User: The target is a Bet v I/Major latex protein domain-containing protein from Kalanchoe fedtschenkoi.

Target sequence: MGVISNTYEFTVPVAPSRMFKAMGDTKNNLIPTLMPHIIKSIEFVGDGGVGTIKITNFVDASPVKYVKHRFDEIDEENYYCKFTLFEGDFGDDYDKLDCIVHEVKLEASGDGGSICNLSNHYHTKGEFVPKEEDIKVGEEQDKAIHVALVEHLVANPHLYA

Starting binder: GKDKSNSFFHKQLLFNVAVLVEIIDDDDEVMDRLRDILKNYDDDEIKEEAIKDAKELLKERDQ

Here is the predicted structure of the unmutated complex.
Amino acid sequence: MGVISNTYEFTVPVAPSRMFKAMGDTKNNLIPTLMPHIIKSIEFVGDGGVGTIKITNFVDASPVKYVKHRFDEIDEENYYCKFTLFEGDFGDDYDKLDCIVHEVKLEASGDGGSICNLSNHYHTKGEFVPKEEDIKVGEEQDKAIHVALVEHLVANPHLYA
Amino acid sequence: GKDKSNSFFHKQLLFNVAVLVEIIDDDDEVMDRLRDILKNYDDDEIKEEAIKDAKELLKERDQ
Repeated sequence: MGVISNTYEFTVPVAPSRMFKAMGDTKNNLIPTLMPHIIKSIEFVGDGGVGTIKITNFVDASPVKYVKHRFDEIDEENYYCKFTLFEGDFGDDYDKLDCIVHEVKLEASGDGGSICNLSNHYHTKGEFVPKEEDIKVGEEQDKAIHVALVEHLVANPHLYA
Repeated sequence: GKDKSNSFFHKQLLFNVAVLVEIIDDDDEVMDRLRDILKNYDDDEIKEEAIKDAKELLKERDQ
């Protein structure tokens, strides 16, 4: 049917270079250690560049069992990444969504931190239209996950310096 | 819950509950954040399920 998009910003007290490296790190597998009661494992198929597939496996108790993202664009100079959620345990709505395309852009905030601009593009099938409240939950989830990463980077100023 | 319990967005809401419990140490703060998220929802059954799941996860975490 179409594309429903939302864009939002938030500010974090971590420099864009550190933030971008941490978000894109395919070697240290940091995120599972930050959320051990939710994330069972993260696997990467590829070299970490464009075309790499990230497979996130959640713990058995999770309502979502796994998701797969593909890196579509990576611009390290401008702190921009585009990646697509193209497969996962979506239940009955699997036939209603084609994918969700995510865009992340980081800019210096002027005080040593980052302005994080995130866009989510819901590609829908047929006549399905996501509800506004459901899109807001996705936004709150993104923010919450970034909080965990930011707290770790603040506590460990040598990481990705 | 109902047939809706197997939808992507329903699963997303319940997953977000698990994320809040994982990253926020203070039980009252978890519940405050969850209530703020739920204020936009019309479906009382989904809201009750999310609150129940949060309380169960907090109980397990606090053991």

Model: All structures and outcomes here are computed predictions, with no measured affinities behind them.

User: What does the first round, E22Y/Y41K, do to the binder?

Model: It is far inferior to the start by the score, with no reliable binding pose. The binder's Glu22 originally hydrogen-bonds to target His37 and lies against Met35 and Ile38. Its Tyr41 rests on target Glu133 and Val137 and hydrogen-bonds to Asp134. Either loss could matter, and the start remains the current lead.

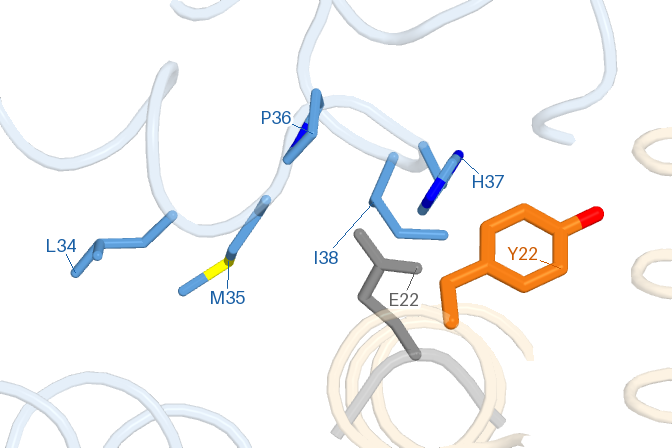
E22Y near target Met35, His37 and Ile38, with the old side chain gray, the new one orange and target residues blue. Only one of the repeated predictions is pictured each time, with dashes for its possible hydrogen bonds; only those that persist from model to model count as bonds in the text.

User: What about F8G/N16R?

Model: By the score this is much inferior, and its placement is uncertain. In the binder's first helix, Phe8 sits against target Phe90, Asp93, Leu97 and Ile100, while Asn16 meets Val137 and Gln141. Glycine removes the ring from a largely hydrophobic patch and tends to destabilize helices, a plausible cause, though the arginine may contribute.

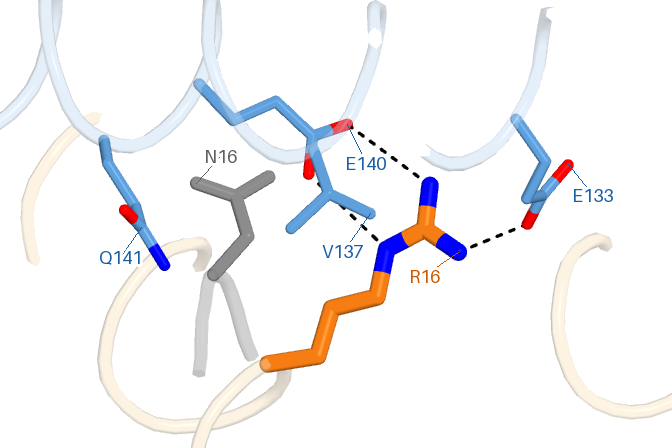
N16R with target Val137, Glu140 and Gln141.

User: Next comes S7E/E22S/R33K.

Model: The result is far inferior by the score, without a dependable pose. Binder Ser7 only grazes target Phe90, Asp92 and Asp93, where a glutamate might be repelled. The other changes shorten the binder's Glu22, which bonds to target His37, and its Arg33, which forms a salt bridge with target Glu140. Their effects cannot be separated.

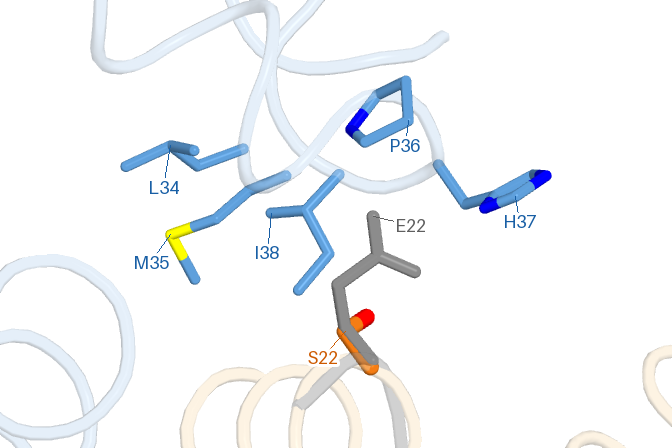
E22S, laid onto the earlier pose, near target His37 and Ile38.

User: How does D3E/L13A/E22G fare?

Model: It is inferior by the score, by a wide margin, and no convincing complex emerges. Binder Asp3 merely brushes target Asp92, but the other changes strip side chains from the first helix: Leu13 covers target Val137, and Glu22 lies along target Met35, His37 and Ile38. Lost packing is a reasonable suspect.

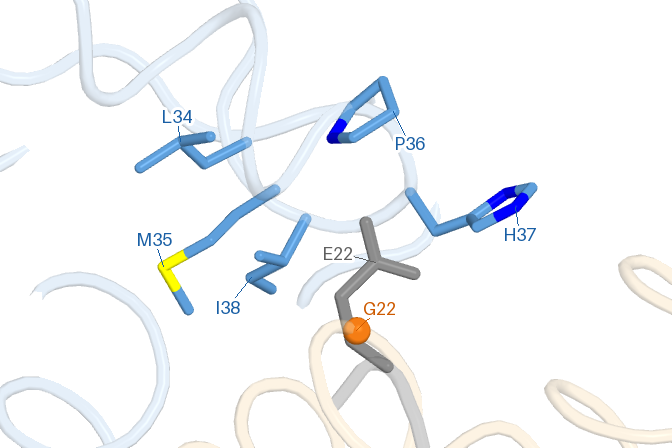
E22G beside target Met35, His37 and Ile38.

User: And N6W/Q12S?

Model: The score marks it as inferior. Binder Gln12 hydrogen-bonds to the backbone of target Asp134 and leans on Val137, whereas the shorter serine hardly reaches the surface. Binder Trp6 lacks the backbone bond that Asn6 makes to target Asp92. The binder's Val19 and Ile23 gain packing, apparently too little to compensate, and its Phe15 leaves target Val64.

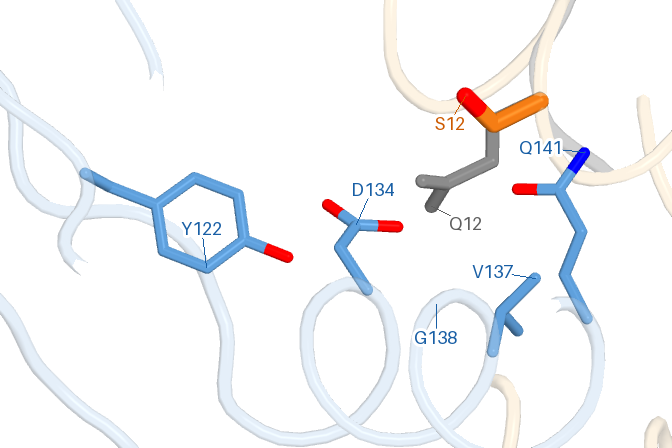
Q12S near target Asp134, Val137 and Gln141.

User: What happens with N6T/I37G?

Model: This pair is far inferior by the score and cannot be placed with confidence. Binder Asn6 contacts target Asp92 through its backbone, and binder Ile37, in the second helix, rests against target Glu140. Glycine would remove that packing and could loosen the helix, although the threonine cannot be ruled out.

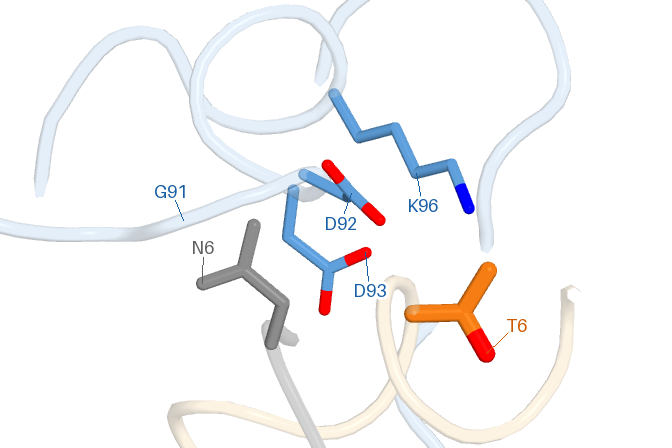
N6T, laid onto the earlier pose, near target Asp92 and Asp93.

User: How about S7A/L14Y?

Model: By the score it is greatly inferior, with no trustworthy pose. Binder Ser7 has only glancing contacts, while binder Leu14 sits on target Pro63. A longer, polar-tipped tyrosine may fit poorly against that proline, but this is only an inference.

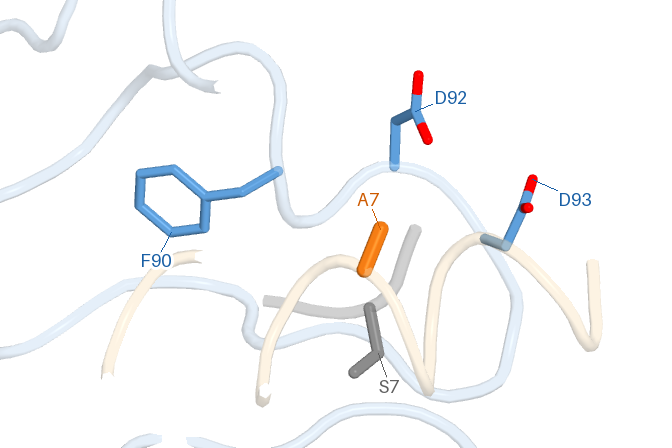
S7A near target Phe90, Asp92 and Asp93.

User: What comes of F15Y/Y41W?

Model: The variant is much inferior by the score, and its binding mode is unresolved. Binder Phe15 nestles among target Ile38, Phe58, Val64 and Gln141, a mostly nonpolar site where an added hydroxyl may be costly to bury. Tryptophan at binder position 41 lacks the hydroxyl with which tyrosine can bond to target Asp134. Even swaps between aromatics can be disruptive.

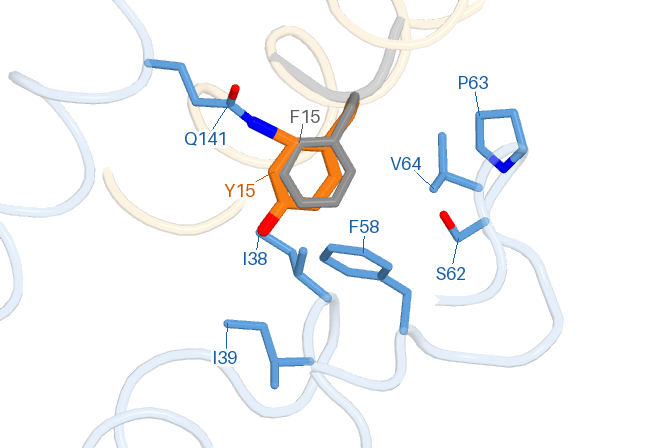
F15Y among target Ile38, Phe58, Val64 and Gln141.

User: Next is F9W/F15L/E22N.

Model: It comes out far inferior by the score. Binder Trp9 keeps the phenylalanine's contacts with target Tyr122, Phe128, Pro130 and Asp134 but loses Leu97. Binder Leu15 holds only target Phe58, and binder Asn22 bonds to the backbone of target Leu34 instead of His37. New hydrogen bonds form elsewhere, yet seem not to make up for the thinner hydrophobic packing.

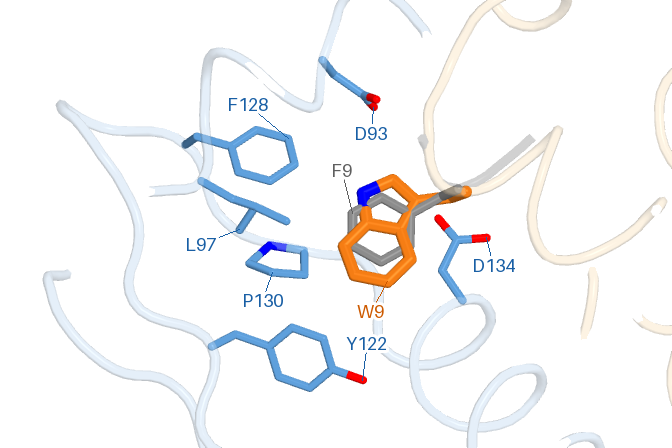
F9W with target Leu97, Tyr122, Phe128 and Pro130.

User: What does F8L/L13I give?

Model: It gives a design that is far inferior by the score. Binder Ile13 still covers target Val137, but binder Leu8 no longer reaches target Ile100 and loses the backbone bond to Phe90. The binder's Gln12 also shifts from target Asp134 to Gln141, and its Phe15 slips off target Val64. Leucine may be too small to seat the helix as the ring does.

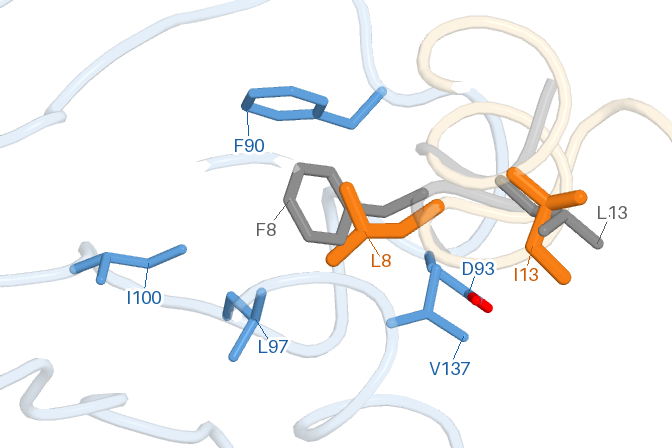
F8L and L13I with target Phe90, Leu97, Ile100 and Val137.

User: And Q12R/E22K?

Model: These changes are inferior by the score. Binder Arg12 keeps the bond to the backbone of target Asp134, adds one to Tyr122, and trades Val137 for packing on Tyr122, Gly138 and Gln141. Binder Lys22 still touches target His37 and Ile38, but loses Met35 and the hydrogen bonds. The contacts do not settle which change is responsible.

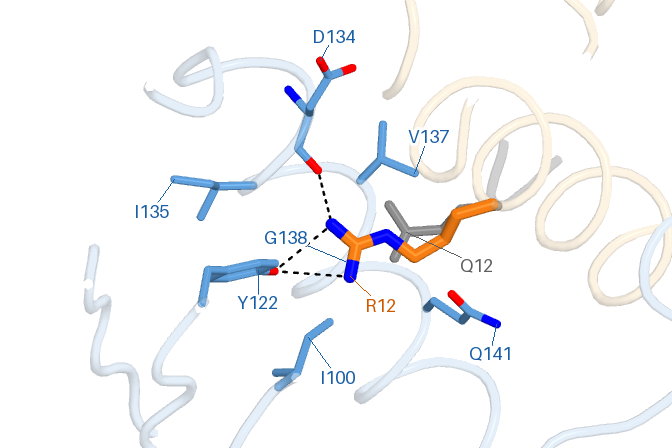
Q12R near target Tyr122, Asp134 and Gln141.

User: How does K11Y/Y41D turn out?

Model: The score rates it far inferior, and no pose is credible, so the start is still the current lead. Replacing binder Lys11 removes a salt bridge with target Asp89. Replacing binder Tyr41 puts a negative charge where a ring meets target Glu133 and Asp134. Both look electrostatically unfavorable.

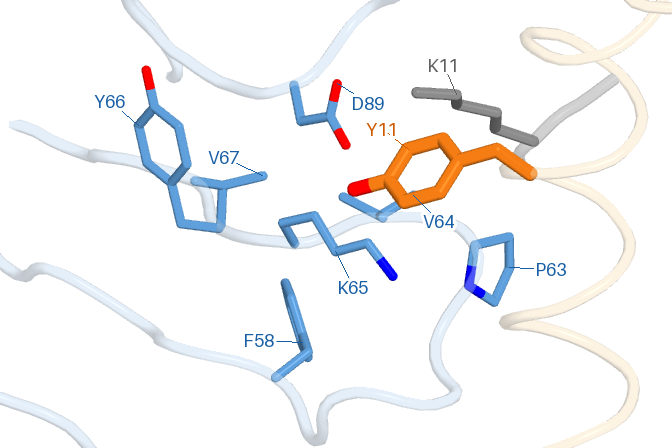
K11Y, laid onto the earlier pose, near target Pro63, Val64 and Asp89.

User: What about S7T/D53Y?

Model: This design is superior by the score and becomes the current lead. With its extra methyl group, binder Thr7 packs against target Phe90, which serine only grazes. In the binder's third helix, Tyr53 lightly touches target Ala61 and Pro63, where aspartate has no stable contact. Binder Val19 also gains target Ala144 and Ile145, and binder Ile23 gains Val147. Broader nonpolar contact may help, though neither change is tested alone.

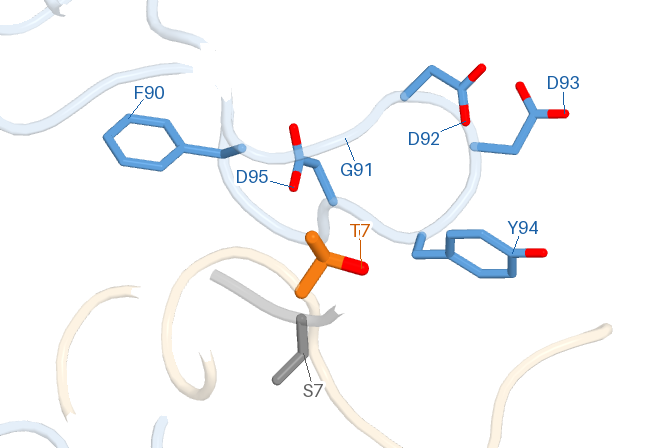
S7T beside target Phe90, Asp92 and Asp93.

User: On that background, what does N6G/A18L/E22Y do?

Model: By the score it is superior, and all three changes join the current lead. Binder Leu18 keeps alanine's contact with target Ile38 and extends to Ser62. Binder Tyr22 lies on target His37 and Ile38, giving up Met35 and the glutamate's hydrogen bonds, while binder Gly6 only skims target Lys96. The binder's Ser5 and Asn16 gain hydrogen bonds to target Asp134 and Gln141, respectively, although its Asp42 nears the like-charged target Glu133.

Glu22's bonds are therefore dispensable here. E22Y also appears in the first round, which casts suspicion on Y41K there, though the backgrounds differ.

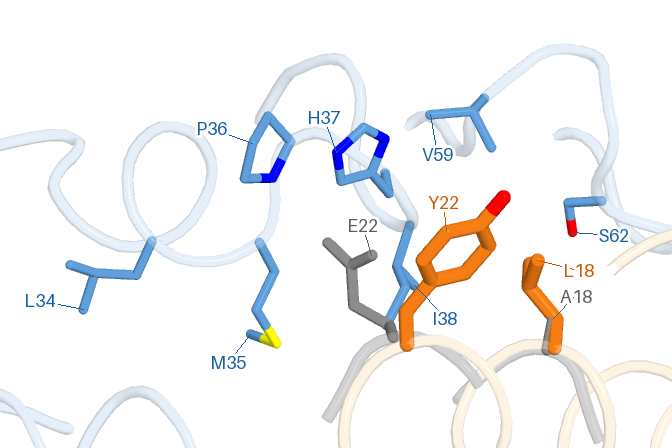
E22Y and A18L with target His37, Ile38 and Ser62.

User: What is the effect of D3E/L14V?

Model: It is inferior to the current lead by the score. Binder Glu3 lacks the backbone bond that Asp3 now makes to target Lys131. The smaller binder Val14 still touches target Pro63, as Phe15 now does too. Binder Asn16 loses its bond to target Gln141, and binder Arg33 its salt bridge with Glu140, suggesting a small shift across the interface.

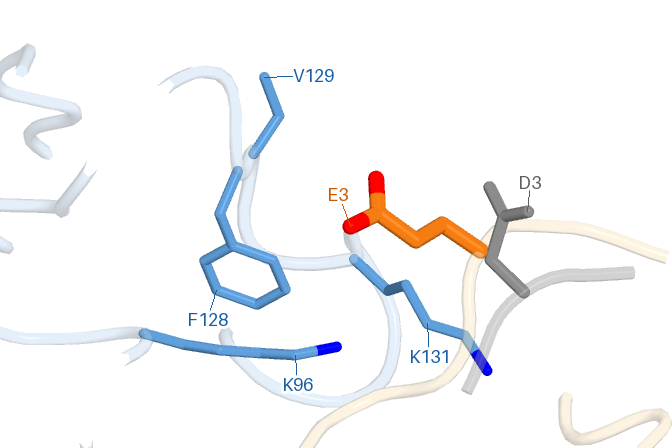
D3E near target Val129 and Lys131.

User: And N16E/D42V/L57W?

Model: The combination is inferior by the score. Binder Val42 removes the like-charge pairing with target Glu133, and binder Trp57 settles onto target Ala61. However, binder Glu16 loses the bond to the backbone of target Gln141 and brings a negative charge near Glu140. The binder's Leu13 and Leu18 also lose target Val137 and Ile38, respectively, which may outweigh the gains.

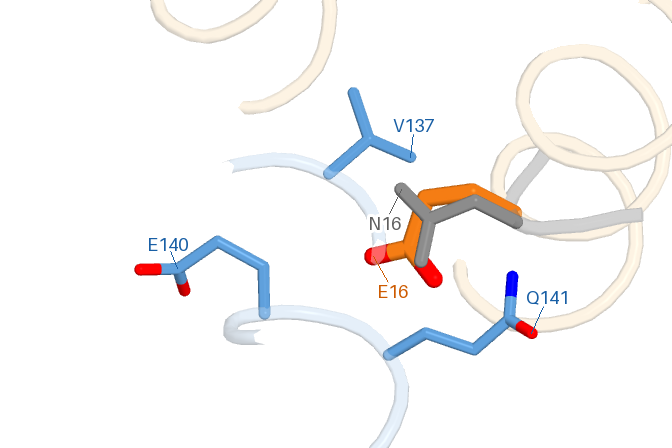
N16E with target Val137, Glu140 and Gln141.

User: How does D3I/F8L compare?

Model: By the score it is far inferior. In the current lead, binder Phe8 contacts target Leu85, Phe90, Leu97 and Ile100, but leucine keeps only Phe90 and Leu97. Binder Ile3 loses the bond to target Lys131, and the hydrogen bonds from binder Ser5 and Asn16 disappear. As with the earlier F8L variant, an underfilled hydrophobic pocket is a likely factor.

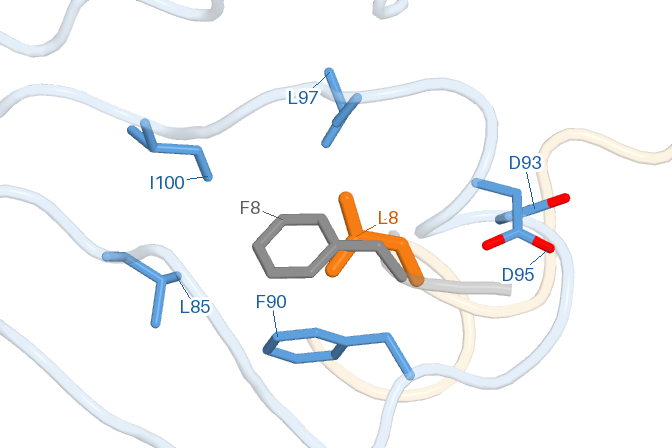
F8L among target Leu85, Phe90, Leu97 and Ile100.

User: What about G1N/N16Y?

Model: This one is superior by the score and takes over as the current lead. Binder position 1 has no lasting target contact either way, making Tyr16 the likelier contributor. Its ring spreads over target Val137, Glu140 and Gln141, though asparagine's hydrogen bond is lost. Binder Ile37 gains packing on target Lys136 and Val137. The salt bridge from binder Arg33 disappears, as does the unfavorable approach of binder Asp42 to target Glu133.

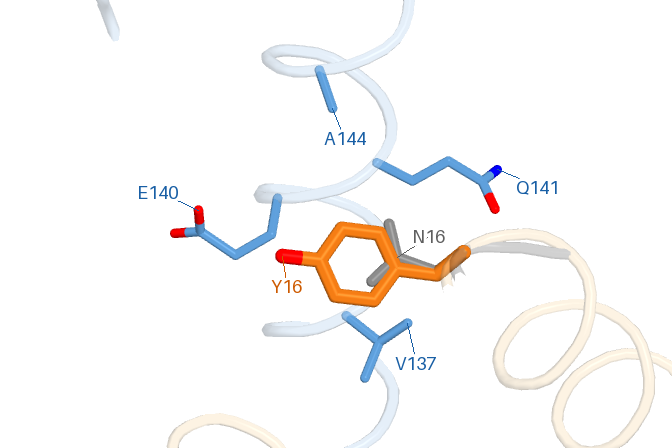
N16Y with target Val137, Glu140 and Gln141.

User: Which design is best overall?

Model: The current lead, carrying G1N/N6G/S7T/N16Y/A18L/E22Y/D53Y, is far superior to the start by the score, and its interface is predicted with confidence.

Final binder: NKDKSGTFFHKQLLFYVLVLVYIIDDDDEVMDRLRDILKNYDDDEIKEEAIKYAKELLKERDQ

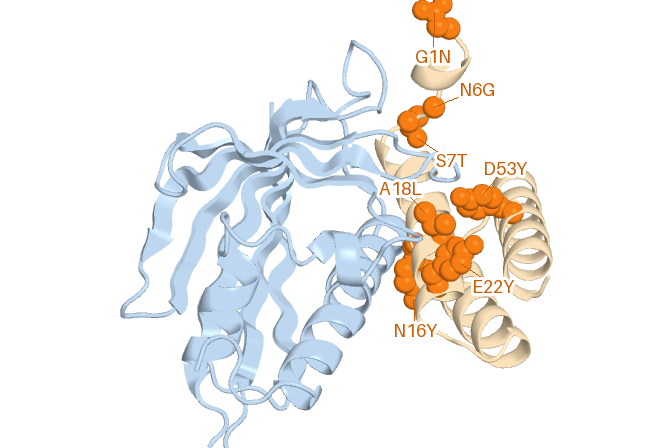
The final complex, with the target pale blue, the binder pale orange and side chains that differ from the start as orange spheres.

User: What does this target want from a binder?

Model: Every round combines changes, so the roles of single residues are inferred. The predictions favor a first helix anchored by phenylalanines: Phe8 against target Leu85, Phe90, Tyr94, Leu97 and Ile100; Phe9 against target Leu97, Tyr122, Phe128 and Pro130; and Phe15 against target Ile38 and Phe58.

Around these, they favor aliphatic binder side chains: Leu13 and Ile37 on target Val137, Leu14 on Pro63, Leu18 on Ile38, and Val19 and Ile23 around Ala144. Tyrosines suit the binder's flanks, with Tyr16 over target Val137 to Gln141, Tyr22 on His37 and Ile38, and Tyr53 at Ala61 and Pro63. The polar links to keep run from binder Lys11 to target Asp89, and from binder Gln12 and Tyr41 to target Asp134.

The predictions argue against shrinking or enlarging the phenylalanine anchors, replacing Tyr41, putting glycine at helical contact positions, or adding acidic side chains beside the target's acidic residues. They generally favor wider packing around intact anchors, even at the cost of a peripheral hydrogen bond or salt bridge.